Q: The target is an HPt domain-containing protein from Flavobacteriaceae: MLAILKRELPEEIAIYKEQMRRKDFVIAAQSVHKLKHKISILGLEKSYYIAEEYEDDLKNSNIDLQLSFEDILKLLNQFVIEI

The starting binder is an antibody Fv: VH: QVQLPESGPRLVKPSETLSLTCSVSGESIKKPYVYWTWIRQHPGKGLEWIGNISYSGRTFYSPSLKTRLTISIDTSKNQFYLRLNSATAADTAVYYCARASRVVSPSGRISYVMDVWGQGTTVTVSS VL: DIVMTQSPLSLPVTPGEPASISCRSSQSFLRPLELIFVDWYLQKPGQSPQLLIYLVSNRASGVPDRFSGSGSGTYFTLKISRVEAEDVGVYYCMQDQFSPPTFGQGTKVEIK

Structure prediction before any mutation:
Amino acid sequence: MLAILKRELPEEIAIYKEQMRRKDFVIAAQSVHKLKHKISILGLEKSYYIAEEYEDDLKNSNIDLQLSFEDILKLLNQFVIEI
Amino acid sequence: QVQLPESGPRLVKPSETLSLTCSVSGESIKKPYVYWTWIRQHPGKGLEWIGNISYSGRTFYSPSLKTRLTISIDTSKNQFYLRLNSATAADTAVYYCARASRVVSPSGRISYVMDVWGQGTTVTVSS
Amino acid sequence: DIVMTQSPLSLPVTPGEPASISCRSSQSFLRPLELIFVDWYLQKPGQSPQLLIYLVSNRASGVPDRFSGSGSGTYFTLKISRVEAEDVGVYYCMQDQFSPPTFGQGTKVEIK
Repeated sequence: MLAILKRELPEEIAIYKEQMRRKDFVIAAQSVHKLKHKISILGLEKSYYIAEEYEDDLKNSNIDLQLSFEDILKLLNQFVIEI
Repeated sequence: QVQLPESGPRLVKPSETLSLTCSVSGESIKKPYVYWTWIRQHPGKGLEWIGNISYSGRTFYSPSLKTRLTISIDTSKNQFYLRLNSATAADTAVYYCARASRVVSPSGRISYVMDVWGQGTTVTVSS
Repeated sequence: DIVMTQSPLSLPVTPGEPASISCRSSQSFLRPLELIFVDWYLQKPGQSPQLLIYLVSNRASGVPDRFSGSGSGTYFTLKISRVEAEDVGVYYCMQDQFSPPTFGQGTKVEIK
């Protein structure tokens, strides 16, 4: 479980960030969906709530939650490094 | 005005199932991005988060209770429920339901906080 | 589980004076995080808890400006600039940064 998270998380974050740079928001929502599953496996309930709303927002080209979600990605990296 | 009265038996025998209902009034339990939450307060101790459920049925459970815990929702009755199997004296507490909902900081950051609480109901687990 | 340790556990106050309550987490919430899920709740005598502060320092709707929150890393503080009689009760910090969400043990604020 943890080894899979450590291997996959950096790549999935990089893919998400490139999709956002290109403004491919519908595709970025798919990347958020995958990242949301990792958040759920870790049991991070507030982070999951924010990711869920952001995924839906991206499907409508709404980026209001981008900063909050990207802070969550920093939290995930901190969590994975420390365990 | 949103209110969250808790109800259920006040006395539960050891090994039996503790079952509580939270009735949501003043808004629909189907409201998206709202997380219906159970918290308890032990005698002489502080607050303990139990778990929650979204309108879509997604749950998060306290790891210490997870093996005995079920939280469920009935949107047609505008209610959500707590079941805690195999009750022991350690489960004696005041049980609260709460609404966890969205807040936005001045800097635009989002969180989810327990902004509405029920009045609490005391459950005693005793022979 | 992350342990949130409050100090003091009992805080007798005189109305009009300042009060300060600290909360220490067993795990650091390191910079550069802008989103730190530390909240403060007040449970007045005979009442249910109510939200005071969210995201370390933001007052919830309707909370007087005499309440302020601050902190980072392992150390978080709630301050009341001038205590009023209605401020008595038990104050709880809570973290929801890491699973499961956990509360401090509470600080009872009471009039001397």

With each chain numbered sequentially, how does it sit?

A: It lies across a mostly helical surface. The heavy chain covers target Glu45, Tyr48, Tyr49 and Glu53, the light chain reaches target Leu75 and Phe79, and both meet at target Lys46 and Ile50. All structures and binding outcomes here are computed, with no confirmation by measurement.

Q: Heavy-chain Tyr112 rests against target Tyr49 and Ile50, hydrogen-bonds to Glu53 and makes a backbone hydrogen bond with Lys46. Does Tyr112Asn cost us any binding?

A: Yes, predicted binding falls sharply, and the starting design remains the incumbent. No reliable pose emerges. Asparagine is probably too short to replace the ring's packing or reach target Glu53.

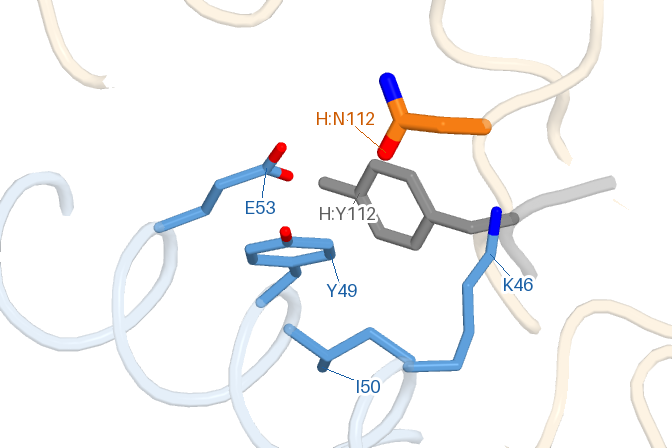
Heavy-chain Tyr112Asn, with the old side chain gray, the new one orange, and target Lys46, Tyr49, Ile50 and Glu53 blue. In every panel, a dashed line is a polar contact in that particular model; some don't hold up in repeat predictions, and the text doesn't count them.

Q: Heavy-chain Tyr33 touches target Glu52 and Glu53 and hydrogen-bonds to Asp56. Would Tyr33Lys strengthen the grip?

A: Yes, modelled binding strengthens, and the change is kept. Lysine forms a salt bridge with target Glu53, though the other contacts go, as does the hydrogen bond from heavy-chain Tyr35 to target Glu52. A positive charge seems to suit this acidic patch.

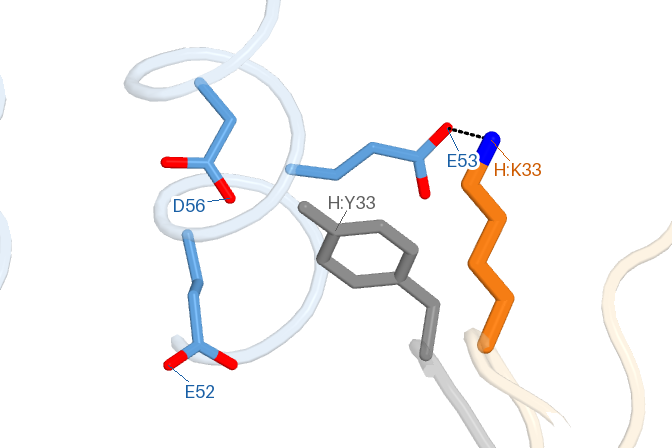
Heavy-chain Tyr33Lys beside target Glu52, Glu53 and Asp56.

Q: Light-chain Phe37 lies against target Lys46 and Ile50. Can you tell me whether Phe37Ile damages the interface?

A: Yes, binding is predicted to suffer badly, so phenylalanine stays. The variant cannot be placed with confidence. A shorter, branched side chain may fail to cover the surface under the flat ring.

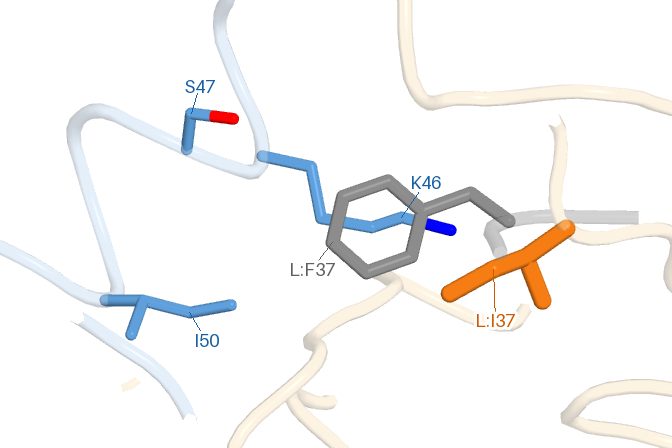
Light-chain Phe37Ile laid onto the earlier pose, with target Lys46, Ser47 and Ile50.

Q: Light-chain Leu30 touches target Gln78. Does Leu30Ser, together with light-chain Phe37Leu at that same ring, cost us binding?

A: Yes, the computed loss is large, the pose is uncertain, and neither change is kept. Their effects cannot be separated, though the previous step suggests that losing the ring could be enough.

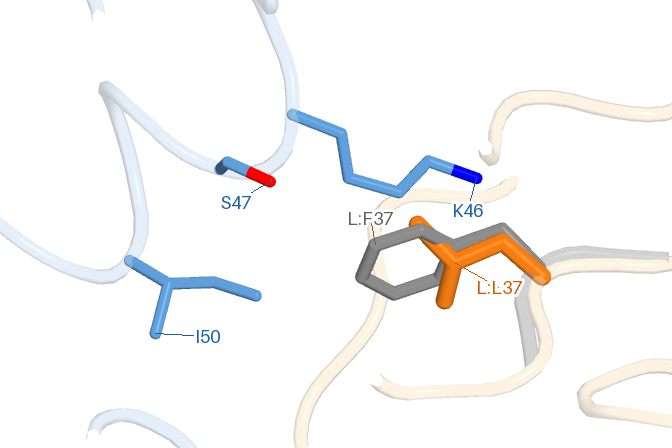
Light-chain Phe37Leu laid onto the earlier pose, with target Lys46, Ser47 and Ile50.

Q: Heavy-chain Arg109 contacts target Leu67 and Ser68 and forms a salt bridge with Asp71. Would Arg109Tyr tighten the hold?

A: Yes, predicted binding improves, making this the incumbent. Tyrosine keeps the packing without the salt bridge. Light-chain Glu34 gains a backbone hydrogen bond to target Asp71, while heavy-chain Arg58 loses a hydrogen bond to target Ser40. Packing may matter more here than charge.

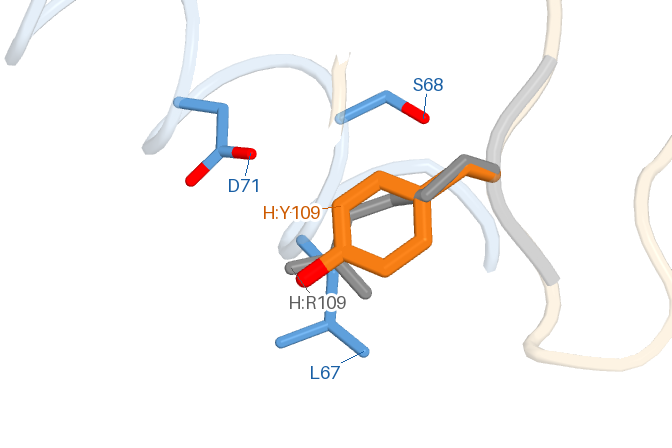
Heavy-chain Arg109Tyr beside target Leu67, Ser68 and Asp71.

Q: Light-chain Leu35 nestles against target Ser68, Asp71 and Ile72, with a backbone hydrogen bond to Asp71. Does Leu35Pro harm the interface?

A: Yes, modelled binding suffers greatly, so leucine stays. There is no dependable pose to inspect, but proline lacks a backbone amide hydrogen and restricts the chain, so it could break that bond or distort the loop.

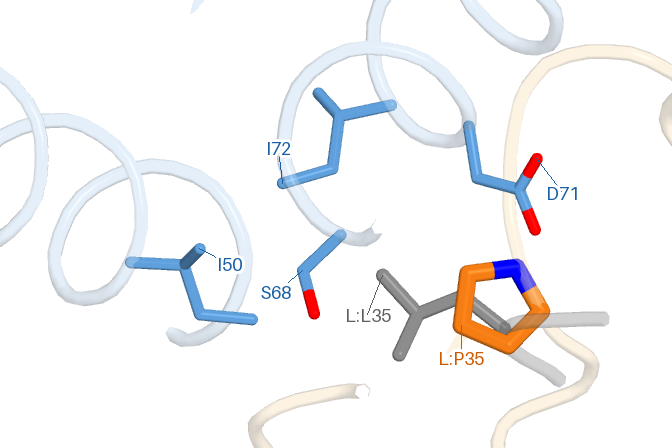
Light-chain Leu35Pro laid onto the earlier pose, with target Ser68, Asp71 and Ile72.

Q: Heavy-chain Asn52 hydrogen-bonds to target Glu45 and Tyr49 and leans on the latter. Is there a cost to Asn52Ile?

A: Yes, predicted binding weakens, and the incumbent stands. Isoleucine touches both target residues, but its side chain cannot hydrogen-bond, which probably explains the loss. Elsewhere, heavy-chain Arg58 regains its bond to target Ser40, and light-chain Ser99 loses its packing against target Gly43.

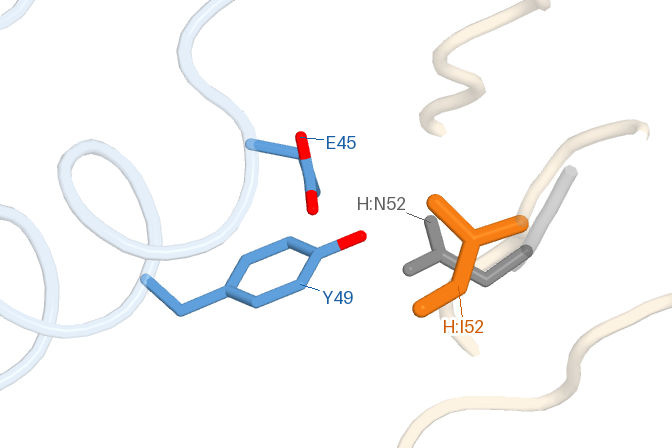
Heavy-chain Asn52Ile beside target Glu45 and Tyr49.

Q: Heavy-chain Arg58 touches and hydrogen-bonds to target Tyr48, while light-chain Phe98 sits against target Leu75 and Phe79. Would Arg58Lys with Phe98Trp strengthen the grip?

A: Yes, computed binding strengthens, and both carry forward. Lysine stays against target Tyr48 but hydrogen-bonds to Ser40 instead. Tryptophan keeps the old ring's contacts and adds target Leu44, perhaps filling that hydrophobic patch more fully. Neither change can be credited alone.

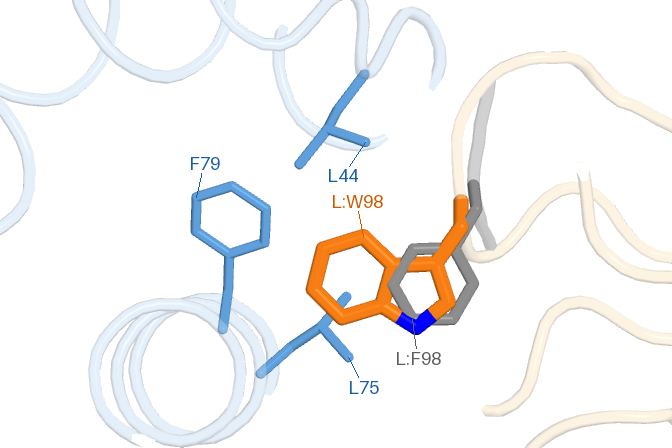
Light-chain Phe98Trp beside target Leu44, Leu75 and Phe79.

Q: Heavy-chain Ile110 meets target Ile50 and Leu65, with a backbone hydrogen bond to Ser68. Can you say whether Ile110Val does damage?

A: No damage is predicted; binding roughly holds, and the incumbent keeps isoleucine. The smaller valine loses target Ile50 but retains Leu65 and the backbone bond, which apparently suffice.

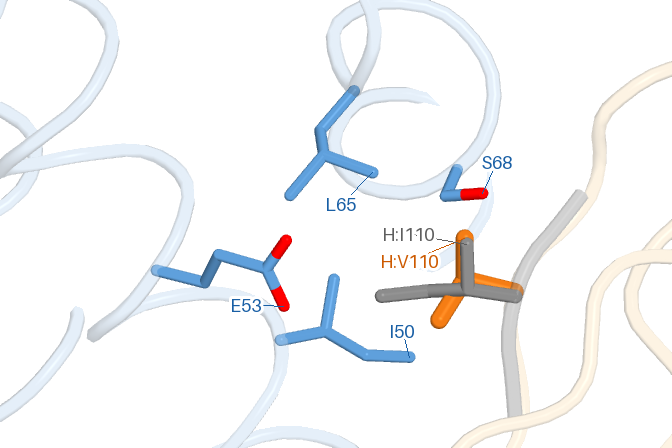
Heavy-chain Ile110Val beside target Ile50, Leu65 and Ser68.

Q: Light-chain Asp96 touches target Lys46 and forms a salt bridge with it, but sits near the like charge of target Glu45. Does Asp96Leu cost us anything?

A: Yes, a great deal of predicted binding, so aspartate stays. Leucine still touches target Lys46, but that lysine loses this salt bridge, another with light-chain Asp39, and its hydrogen bond with heavy-chain Ser111. Breaking that network likely outweighs any relief from repulsion.

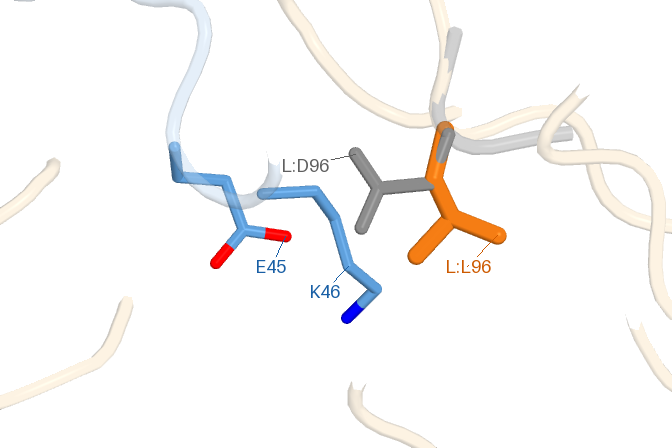
Light-chain Asp96Leu beside target Glu45 and Lys46.

Q: Heavy-chain Phe60 is surrounded by target Ser40, Gly43, Glu45, Tyr48 and Tyr49. Would Phe60Leu improve the hold?

A: No, the modelled grip is far weaker, and the change is dropped. Its placement is uncertain, but leucine plausibly lacks the broad face needed to span those residues.

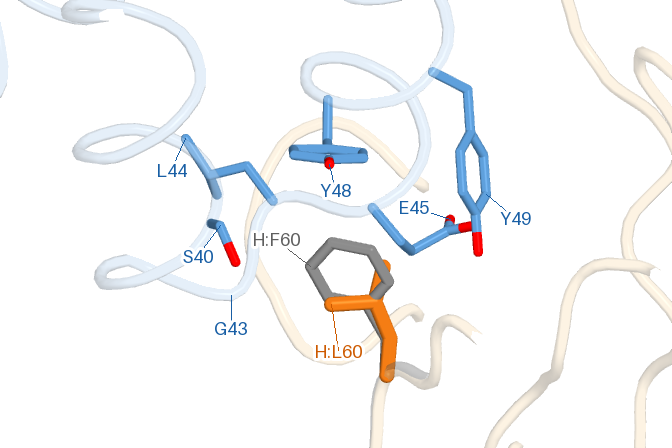
Heavy-chain Phe60Leu laid onto the earlier pose, with target Ser40, Gly43, Glu45, Tyr48 and Tyr49.

Q: Heavy-chain Lys33 lies against target Glu53 and pairs with its charge. Does Lys33Arg hurt the interface?

A: No, binding is expected to stay about level, and lysine remains. Arginine keeps those interactions and adds a salt bridge to target Asp56. The positive charge may already supply most of the benefit.

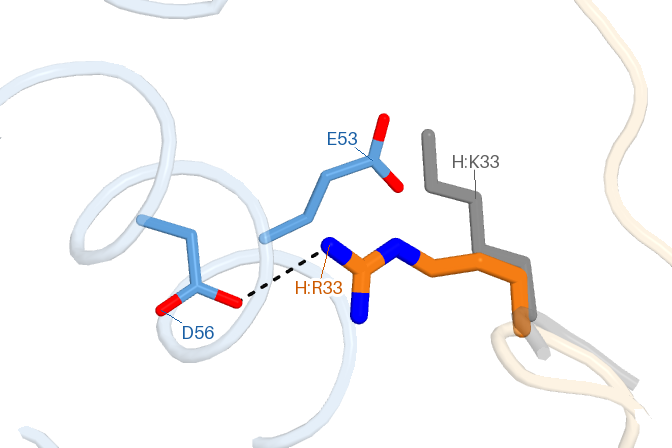
Heavy-chain Lys33Arg beside target Glu53 and Asp56.

Q: Light-chain Pro32 has no lasting contact with the target. Does Pro32Gly cost us binding?

A: No, it gains predicted binding and joins the incumbent. Glycine makes no consistent contact either, though light-chain Asp96 now touches target Glu45. The contacts do not really explain the gain; a freer loop may help its neighbours settle.

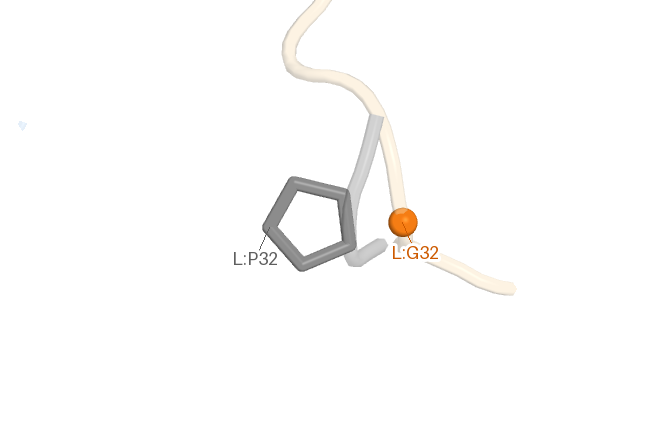
Light-chain Pro32Gly, with no target residue near enough to draw.

Q: Heavy-chain Tyr35 rests on target Tyr49. Would Tyr35Arg strengthen the grip?

A: No, computed binding is much weaker, so tyrosine stays. Arginine still touches target Tyr49, leaving the loss unexplained by contacts. A charged, flexible side chain may be poorly accommodated here.

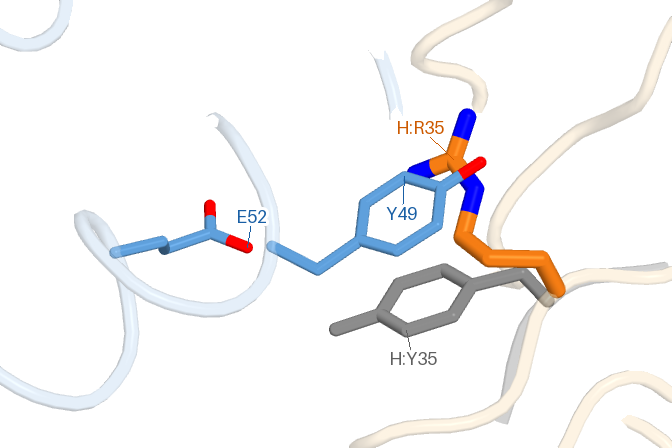
Heavy-chain Tyr35Arg beside target Tyr49 and Glu52.

Q: Light-chain Gln97 touches target Leu75. Can you tell me whether Gln97Met damages the interface?

A: Binding is predicted to stay about the same, and the incumbent is unchanged. Methionine also touches target Leu75, suggesting that either side chain serves. Light-chain Ser28 adds a backbone hydrogen bond to target Gln78 and light-chain Leu35 reaches target Ile50, without clear benefit.

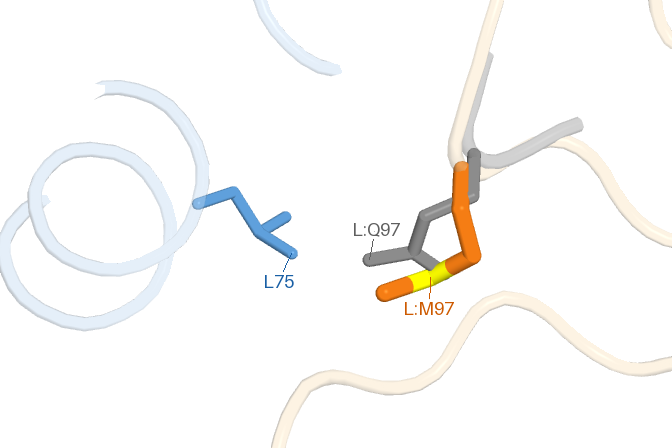
Light-chain Gln97Met beside target Leu75.

Q: Heavy-chain Phe60 still spans target Ser40, Gly43, Glu45, Tyr48 and Tyr49. Does Phe60Ile carry a cost?

A: Yes, predicted binding drops steeply, so the ring stays. Isoleucine reaches only target Glu45 and Tyr49. Heavy-chain Trp49 loses its packing and Asn52 its hydrogen bond with target Glu45. Salt bridges rearrange too: heavy-chain Lys33 trades target Glu53 for Asp57, and heavy-chain Lys58 and Arg102 pick up target Glu52 and Asp57, respectively. Together with the leucine result, this suggests that the ring seats the heavy chain.

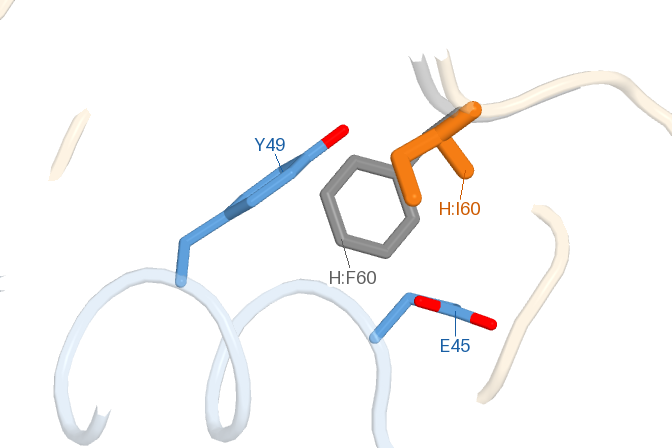
Heavy-chain Phe60Ile, with the old binder laid onto the new pose, beside target Glu45 and Tyr49.

Q: Which design comes out best overall?

A: The one carrying heavy-chain Tyr33Lys, Arg58Lys and Arg109Tyr with light-chain Pro32Gly and Phe98Trp. It is predicted to bind far better than the start, with a confidently modelled interface: VH: QVQLPESGPRLVKPSETLSLTCSVSGESIKKPKVYWTWIRQHPGKGLEWIGNISYSGKTFYSPSLKTRLTISIDTSKNQFYLRLNSATAADTAVYYCARASRVVSPSGYISYVMDVWGQGTTVTVSS VL: DIVMTQSPLSLPVTPGEPASISCRSSQSFLRGLELIFVDWYLQKPGQSPQLLIYLVSNRASGVPDRFSGSGSGTYFTLKISRVEAEDVGVYYCMQDQWSPPTFGQGTKVEIK

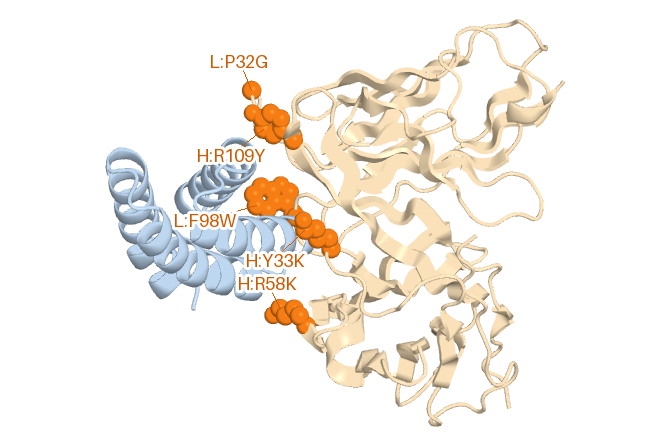
The final complex, with the target pale blue, the binder pale orange and side chains that differ from the start as orange spheres.

Q: What does this target want from a binder?

A: The predictions favor aromatic rings at heavy-chain 35, 60 and 112 and light-chain 37, against the target helix bearing Lys46, Tyr49 and Ile50. They also favor polar partners there: light-chain Asp39 and Asp96 for target Lys46, and heavy-chain Asn52 for target Glu45 and Tyr49.

Around that core, they prefer a positive charge at heavy-chain 33 facing target Glu53, tyrosine at heavy-chain 109, glycine at light-chain 32 and, as a pair, heavy-chain Lys58 with light-chain Trp98. Heavy-chain 110 tolerates valine, and light-chain 97 methionine. They argue against replacing the core rings with smaller or charged side chains, making the polar partners hydrophobic, or putting proline in place of light-chain Leu35.